Engineer: The target is an ArnR1-like winged helix-turn-helix domain-containing protein from unclassified Candidatus Bathyarchaeota. Its sequence, possibly just one domain, is: MSARRSKYQTSMQILRTIKEGRSSLVDIIESSYLNQKKAKEVIDQLVSQGFLEQDYNERGQLADSYGVTKKGDKTLSEFEKVEALLKEHAPEMLQTQQS

The starting binder is an antibody Fv: VH: QVQLQQSGADLVRPGASVKLSCTASGFTYTSYFMHWVKQRPEQGLEWIGRIAPKDGDTKYAPKFQDKATLTADTSSNTAYLQLSSLTSEDTAVYYCGRNSLLSSWGQGTTLTVSS VL: DIVMTQSQKLMSTSVGDRVSITCKASQIVEEFVAWYQQKPGQSPKPLIYLASRRFTGVPDRFTGSGSGTDFTLTINNVQSDDLADYFCLQTYNDILTFGAGTKLELK

In silico complex, binder last:
């Protein structure tokens, strides 16, 4: 991921990462292109806002892995629709660095 | 099977420059920061900086801003550490590592600066 | 820069003991501390991240604790394979800093 993403682009990429099967806290932090503090803050915020939920282990304790909620999945789906339209009609509005 | 393969040991004279390499396999190279760490026997481990291979964005420890230059080549999955104006203080083992958790490390490259 | 201080440079222990290695940050770093093990001639190996979470494959006898400025790596039932250097690392901000290390050796 580019280091010059907007806050909401970063959040949606985290949701996408988890949906693609990289759902452990380690995987999310490692692939976020954020420092650990910032990554943890974004993850905690997404949990607080109801976009992510933290898994529980077999002993009923919180695990170090996450799932995307129905709210998160719906939001990501709408974000991707808007993103696709912008790529087609006004790619400069995505405000990302050249690769 | 994340692997980070570093270039071999190097012996250089003071005042020269050197470019060390770290070639990655077993993961999507453009998804992760690549970090560099210096180790001298009496000085321990020092973080040099990191690069985002996708767009070349870098961050350096203040101590290394005028010493080190990080680059990356996504076509060869290789990160580079260039060290300039070498002195005996640059004699060390240099490691590359994947992301801020440093969950995977290369084998290290020994650099010796000697007259 | 955030300074990470490991006040014990060398610790002597016996197989089967419980050892605690400490690390103190010069400012609050919350839980953003990691621990690494390094044996002679080898690259550092990850043990702990986020102060208390073990990396995959790290034995249960390694535990991390602490928050804020004071952090501890505890090794229960020390084995000869645990004789190594141990480093803390703060990951609180964009500039990472290591502690100077603690060498663990047999009495």
């Amino acid at each position: 991921m580019s280091a010059r993403r907007s806050k909401y682009q970063t959040s949606m990429q985290i949701l996408r990462t988890i949906k693609e099967g990289r759902s452990s806290l380690v995987d999310i932090i490692e692939s976020s292109y954020l420092n650990q503090k910032k990554a943890k803050e974004v993850i905690d915020q997404l949990v607080s806002q109801g976009f992510l939920e933290q898994d529980y282990n077999e002993r009923g304790q919180l695990a170090d892995s996450y799932g995307v909620t129905k709210k998160g999945d719906k939001t990501l789906s709408e974000f991707e629709k808007v993103e696709a339209l912008l790529k087609e009609h006004a790619p400069e509005m995505l405000q990302t660095q050249q690769s | 099977q994340v692997q980070l393969q570093q270039s071999g040991a190097d012996l250089v004279r003071p005042g020269a420059s050197v470019k060390l390499s770290c070639t990655a396999s077993g993961f999507t190279y453009t998804s992760y920061f690549m970090h560099w760490v210096k180790q001298r026997p009496e000085q321990g481990l020092e973080w040099i900086g990191r690069i985002a291979p996708k767009d070349g964005d870098t961050k350096y420890a203040p101590k290394f801003q005028d010493k080190a230059t990080l680059t990356a080549d996504t076509s060869s999955n290789t990160a580079y550490l260039q060290l300039s104006s070498l002195t005996s203080e640059d004699t060390a083992v240099y490691y590359c590592g994947r992301n801020s958790l440093l969950s995977s490390w290369g084998q290290g490259t020994t650099l010796t600066v000697s007259s | 820069d955030i300074v990470m201080t490991q006040s014990q440079k060398l610790m002597s222990t016996s197989v089967g003991d419980r050892v605690s290695i400490t690390c103190k940050a010069s400012q609050i770093v919350e839980e953003f501390v990691a621990w690494y093990q390094q044996k002679p001639g080898q690259s550092p190996k990850p043990l702990i991240y986020l102060a208390s979470r073990r990396f995959t494959g790290v034995p249960d006898r390694f535990t991390g604790s602490g928050s804020g400025t004071d952090f501890t790596l505890t090794i229960n039932n020390v084995q000869s394979d645990d004789l190594a250097d141990y480093f803390c690392l703060q990951t609180y901000n964009d500039i990472l800093t290591f502690g100077a290390g603690t060498k663990l050796e047999l009495k």

Where do they meet?

Analyst: Mainly along target residues L25 to K40, plus D64. The heavy chain covers target V26, I29, E30, S31 and Y33, the light chain reaches target L25, V26, N35, K37, K40 and D64, and both touch target Q36. I label antibody residues heavy or light and number each chain sequentially, without an antibody scheme. All the structures and changes in binding here are computed, not measured.

Engineer: What does heavy L101K do?

Analyst: Heavy L101, in CDR-H3, rests against target V26, I29, E30 and Q36. With lysine, the design is predicted to bind more weakly than the start. It yields no reliable structure, so I can only infer that a charge sits poorly beside the nonpolar valine and isoleucine.

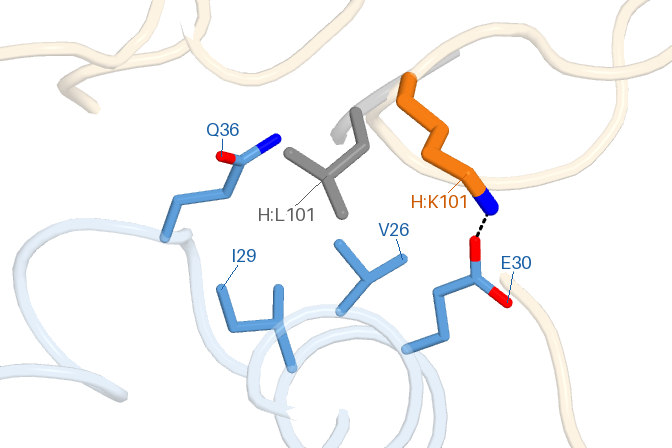
Heavy L101K is shown with the old side chain in gray, the new one in orange, and target V26, I29, E30 and Q36 in blue. Throughout, dashed lines are the polar contacts of just the one model drawn; the text goes by what most predictions agree on, which may be fewer bonds.

Engineer: And light E31M?

Analyst: That CDR-L1 glutamate has no consistent contact with the target. Predicted binding is about the same, so the start remains the current lead. Methionine meets target K40, while light R53 loses both its contact with target L25 and its proximity to the like-charged K40. These shifts may be minor or may cancel.

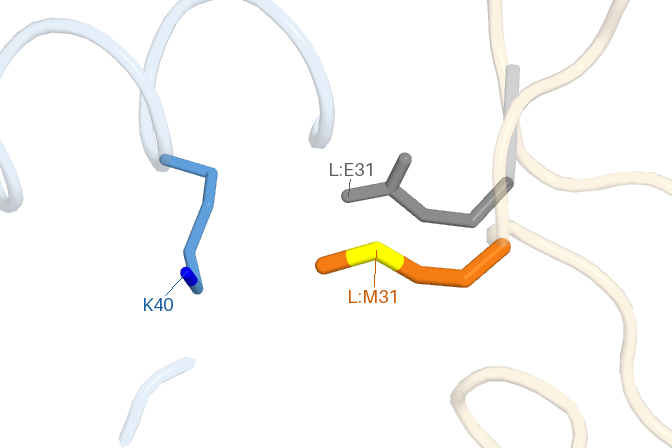
Light E31M is shown with target K40.

Engineer: How about light T91G?

Analyst: Light T91, in CDR-L3, lies against target Q36 and hydrogen-bonds to it. The change is expected to help, and this design becomes the current lead. Glycine only grazes target Q36 and K37, while light L50 gains contact with target K40. Removing the side chain may give Q36 room that is worth more than the hydrogen bond.

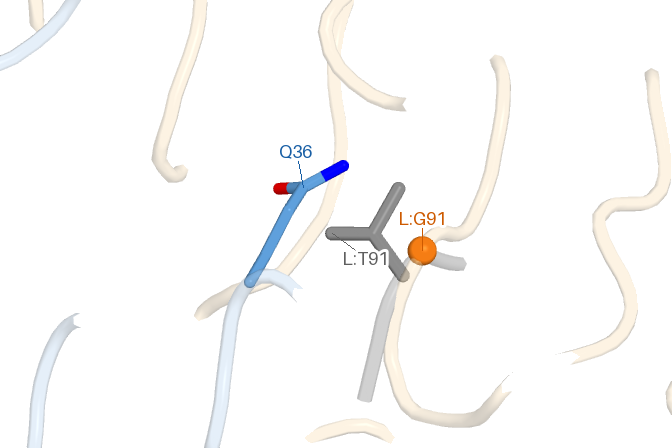
Light T91G is shown with target Q36.

Engineer: On that background, what about heavy L101I?

Analyst: The leucine still touches target V26, I29, E30 and Q36. Its isomer is expected to hurt. Isoleucine keeps only Q36, and light Y49 and R53 both lose target L25, although the heavy chain adds contacts with target Y33 and L34. Both side chains are nonpolar, so shape is the likely cause: isoleucine branches closer to the backbone.

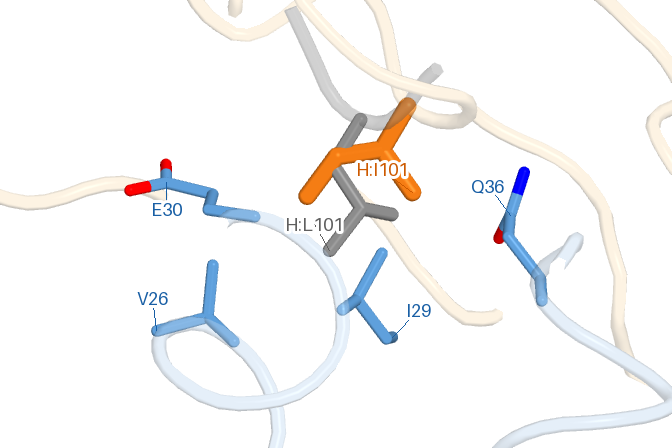
Heavy L101I appears beside target V26, I29, E30 and Q36.

Engineer: What happens with light F32E?

Analyst: This CDR-L1 ring lies along target Q36, K37 and K40. The design is predicted to bind far more weakly, and its placement on the target is uncertain. Glutamate might seem a natural partner for two lysines, but lysines also have long hydrocarbon stems, which the ring probably covers better.

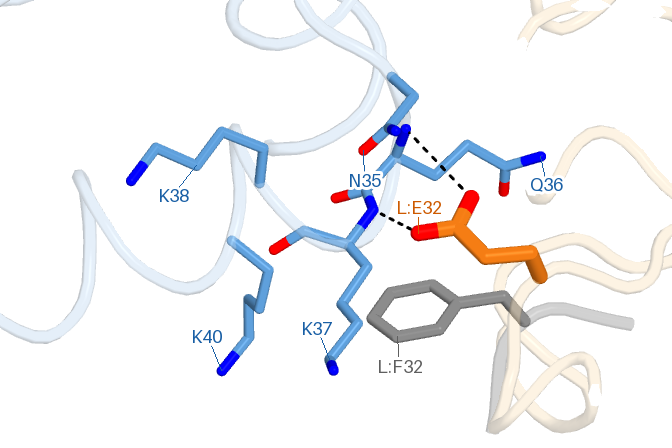
Light F32E is shown with target N35, Q36, K37, K38 and K40.

Engineer: Take heavy A52F/R98Q together with light Y49N.

Analyst: Heavy A52 touches target Y33, and heavy R98 forms a salt bridge with target E30. Light Y49, a framework residue, covers target L25 and V26 and hydrogen-bonds to target D64. The combination is expected to hurt badly. No dependable complex emerges, and with several contact points altered at once, I cannot blame any single change.

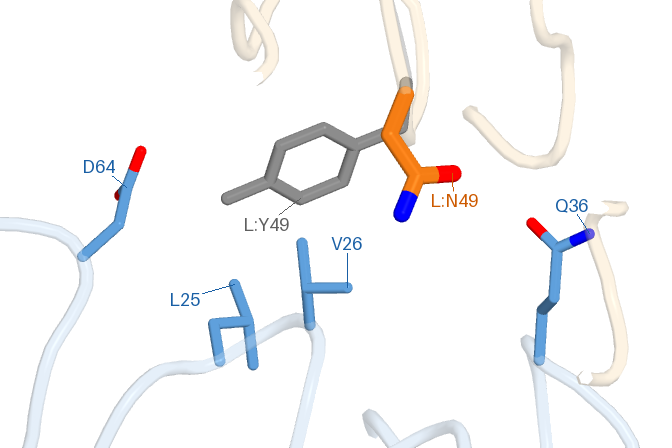
Light Y49N, laid onto the earlier design's pose, is shown with target L25, V26, Q36 and D64.

Engineer: What about heavy R98N with light F32L/R53K?

Analyst: Heavy R98 pairs with target E30, and light F32 covers target Q36, K37 and K40. Light R53 touches target L25, forms a salt bridge with target D64 and sits near target K40. This design is predicted to bind much more weakly. The asparagine has no stable contact and the leucine loses K40, while the lysine keeps L25 and D64. The lost E30 bridge and the missing ring are plausible causes, though neither is isolated. A new bridge from light E31 to target K40 does not compensate.

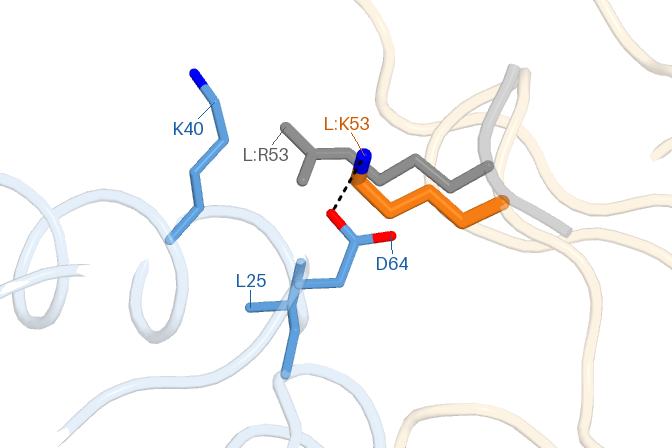
Light R53K is shown with target L25, K40 and D64.

Engineer: And heavy Y32V with light G91R/N93S?

Analyst: Heavy Y32 leans on target E30 and S31. Light G91 skims target Q36 and K37, and light N93 skims target N35. Together the changes are expected to hurt greatly, and there is no trustworthy structure to inspect. Arginine may crowd the space glycine opens, or valine may fall short of tyrosine's reach.

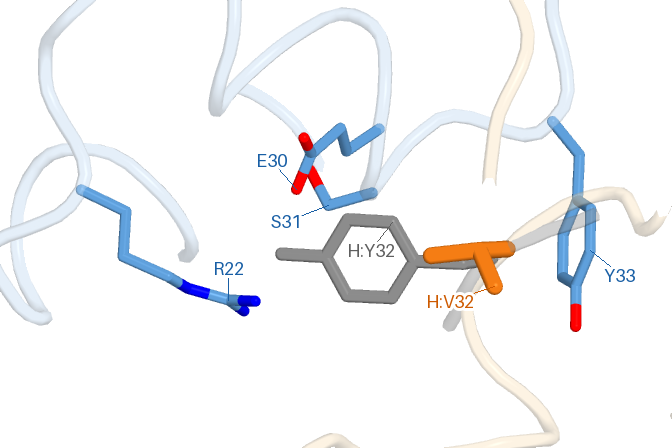
Heavy Y32V appears with target R22, E30, S31 and Y33.

Engineer: How does heavy L101W fare?

Analyst: It replaces the leucine that meets target V26, I29, E30 and Q36. The design is predicted to bind far more weakly. The bound arrangement is unresolved, but tryptophan's rigid double ring is probably too bulky for that spot.

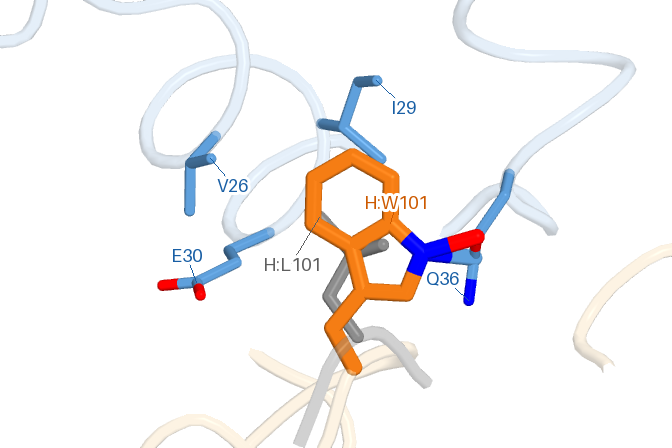
Heavy L101W is shown with target V26, I29, E30 and Q36.

Engineer: What about heavy S31N?

Analyst: This CDR-H1 serine makes only glancing contact with target E30, S31 and Y33. The change is expected to be neutral and is not kept. Asparagine settles against Y33, but that residue already has several heavy-chain neighbors, so another may add little.

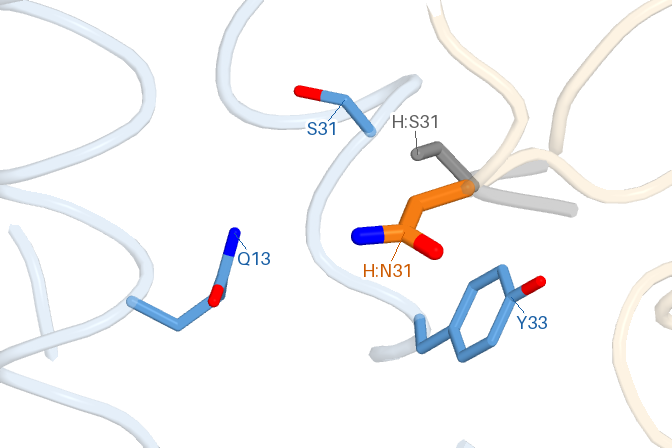
Heavy S31N is shown with target Q13, S31 and Y33.

Engineer: And heavy S100G?

Analyst: Heavy S100 hydrogen-bonds to target Q36 through its backbone. Predicted binding is essentially unchanged, and the current lead stays. Glycine makes the same bond, which needs no side chain and probably explains the tolerance. Heavy D57 also picks up target M1, with no evident benefit.

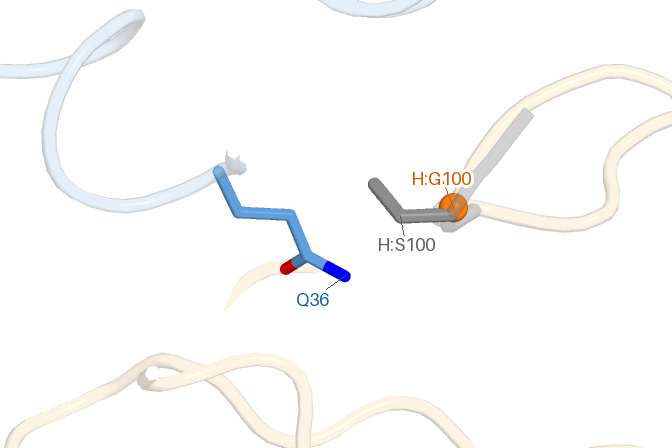
Heavy S100G appears beside target Q36.

Engineer: What does heavy L101T give?

Analyst: Leucine spans target V26, I29, E30 and Q36, and threonine in its place is expected to hurt. It keeps Q36 and hydrogen-bonds to E30, but no longer reaches V26 or I29. The polar bond apparently cannot repay the lost nonpolar contact.

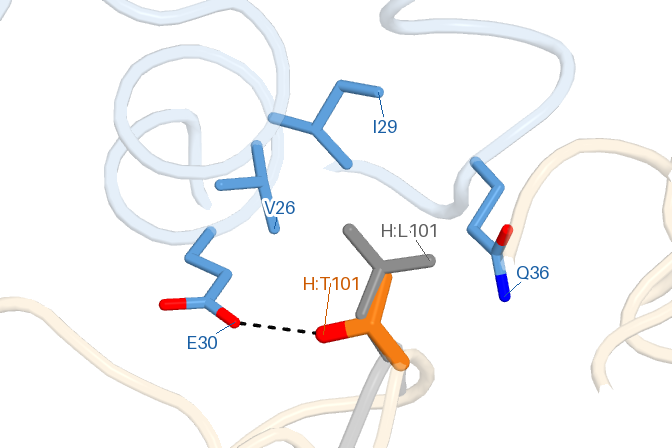
Heavy L101T is shown with target V26, I29, E30 and Q36.

Engineer: Consider heavy P53L/L101Y with light F32L.

Analyst: Heavy P53 just brushes target Y33. Heavy L101 sits on target V26, I29, E30 and Q36, and light F32 on target Q36, K37 and K40. The design is predicted to bind much more weakly, with no clear bound structure. Tyrosine may be too large, as tryptophan seems to be, but the other changes could contribute.

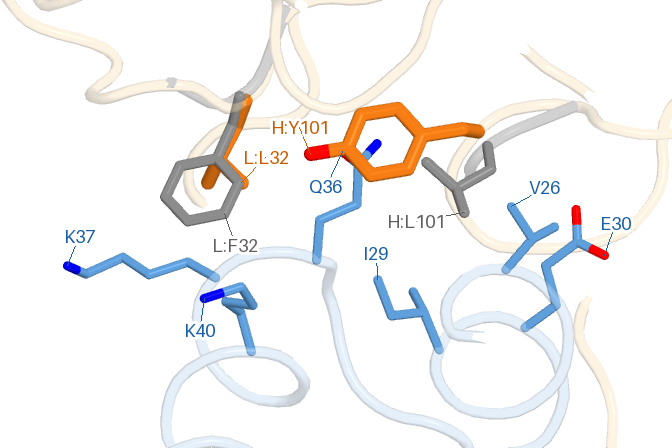
Heavy L101Y and light F32L, laid onto the earlier design's pose, are shown with target V26, I29, E30, Q36, K37 and K40.

Engineer: What about heavy P53F alone?

Analyst: That CDR-H2 proline has only marginal contact with target Y33. The change is expected to hurt. Phenylalanine engages Y33 no better, and heavy Y32 loses target E30 and S31, although heavy Y29 gains target R22 and heavy S31 gains target Y33. The ring may be displacing the neighboring CDR-H1 loop.

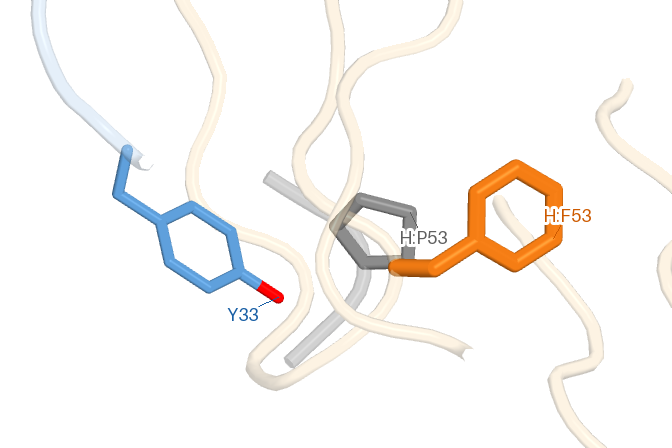
Heavy P53F is shown with target Y33.

Engineer: And heavy S103T with light Y92V/N93S?

Analyst: Heavy S103 hydrogen-bonds to target E30 through both backbone and side chain. Light Y92 rests on target K37, and light N93 grazes target N35. This design is predicted to bind more tightly and becomes the current lead, with all three changes joining light T91G.

Threonine keeps a hydrogen bond to target E30 and now also presses against it. The valine and serine make only faint contacts, while light E30 closes against target K37, heavy F33 gains target L34, and light L50 loses target K40. Threonine's extra methyl or a slimmer CDR-L3 could improve the fit, but their effects cannot be separated.

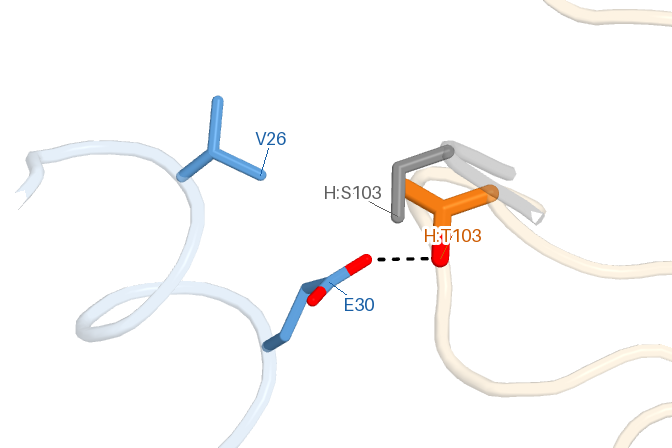
Heavy S103T appears with target V26 and E30.

Engineer: From there, what does heavy L101Q do?

Analyst: In the current lead, the leucine contacts target V26, I29 and Q36. Glutamine is expected to hurt severely. It still touches I29 and Q36, but trades close packing with V26 for a hydrogen bond to that residue's backbone. Burying an amide against a largely nonpolar patch probably costs more than the bond returns.

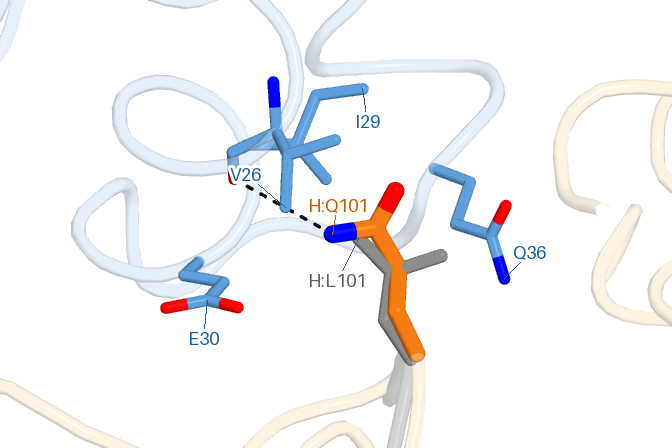
Heavy L101Q is shown with target V26, I29, E30 and Q36.

Engineer: How about heavy N99G?

Analyst: This CDR-H3 asparagine hydrogen-bonds to the backbone of target I29 and E30 and lies against E30. The design is predicted to bind far more tightly and becomes the current lead. Glycine hardly contacts E30, but CDR-H2 gains: heavy P53 meets target Y33, heavy K54 meets target M1, and heavy D55 hydrogen-bonds to target S2. Glycine's small size and backbone freedom may let the heavy chain settle more closely.

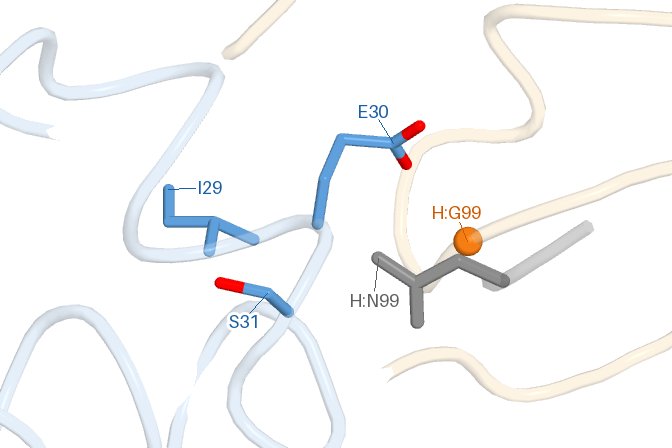
Heavy N99G is shown with target I29, E30 and S31.

Engineer: And light F55I?

Analyst: Light F55, in CDR-L2, touches target V26. Predicted binding stays about level, so phenylalanine is retained. Isoleucine keeps the contact, suggesting that either nonpolar side chain serves here.

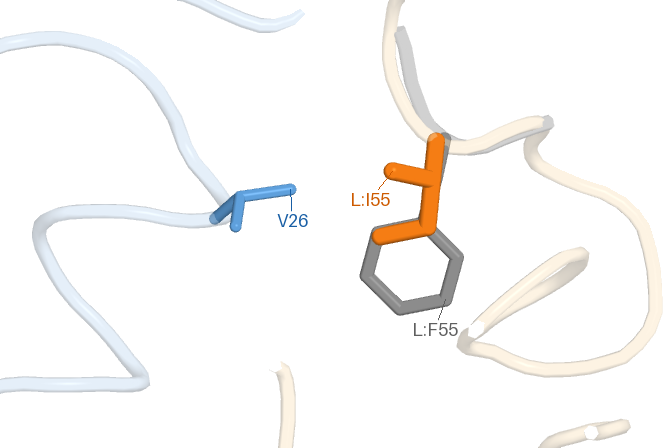
Light F55I appears beside target V26.

Engineer: Which design comes out best overall?

Analyst: The one carrying heavy N99G/S103T and light T91G/Y92V/N93S. It is predicted to bind far more tightly than the start, and its interface is modelled with confidence. Its sequence is: VH: QVQLQQSGADLVRPGASVKLSCTASGFTYTSYFMHWVKQRPEQGLEWIGRIAPKDGDTKYAPKFQDKATLTADTSSNTAYLQLSSLTSEDTAVYYCGRGSLLTSWGQGTTLTVSS VL: DIVMTQSQKLMSTSVGDRVSITCKASQIVEEFVAWYQQKPGQSPKPLIYLASRRFTGVPDRFTGSGSGTDFTLTINNVQSDDLADYFCLQGVSDILTFGAGTKLELK

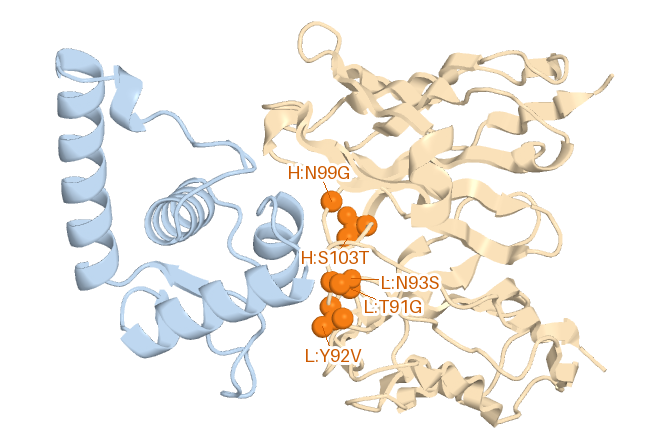
The whole final complex is shown with the target in pale blue, the binder in pale orange, and the side chains that differ from the start as orange spheres.

Engineer: So what does this target want from a binder?

Analyst: The predictions favor leucine at heavy 101, against target V26, I29 and Q36. Every replacement tried there, whether charged, polar, aromatic or differently branched, is expected to hurt, though tyrosine appears only alongside other changes. Next door, target E30 takes a salt bridge from heavy R98 and hydrogen bonds from heavy T103 and the CDR-H3 backbone. The predictions also favor phenylalanine at light 32, across target Q36, K37 and K40.

Around that core, heavy Y32 and F33 and CDR-H2 cover the target from E30 to L34, while light Y49 and F55 cover the patch at target L25 and V26. Complementary charges complete the modelled interface: light E30 with target K37, light D94 with target K38, and light R53 with target D64. The case for heavy Y32 and R98 and light Y49 and R53 is less direct, since they change only in combinations, and heavy F33 and light E30 and D94 are never varied.

The predictions favor glycine at heavy 99 and light 91, even at the cost of side-chain hydrogen bonds, though it brings no gain at heavy 100. They argue against an acid at light 32, a bulky ring at heavy 53 or 101, and any trade of heavy L101's nonpolar fit for an extra hydrogen bond.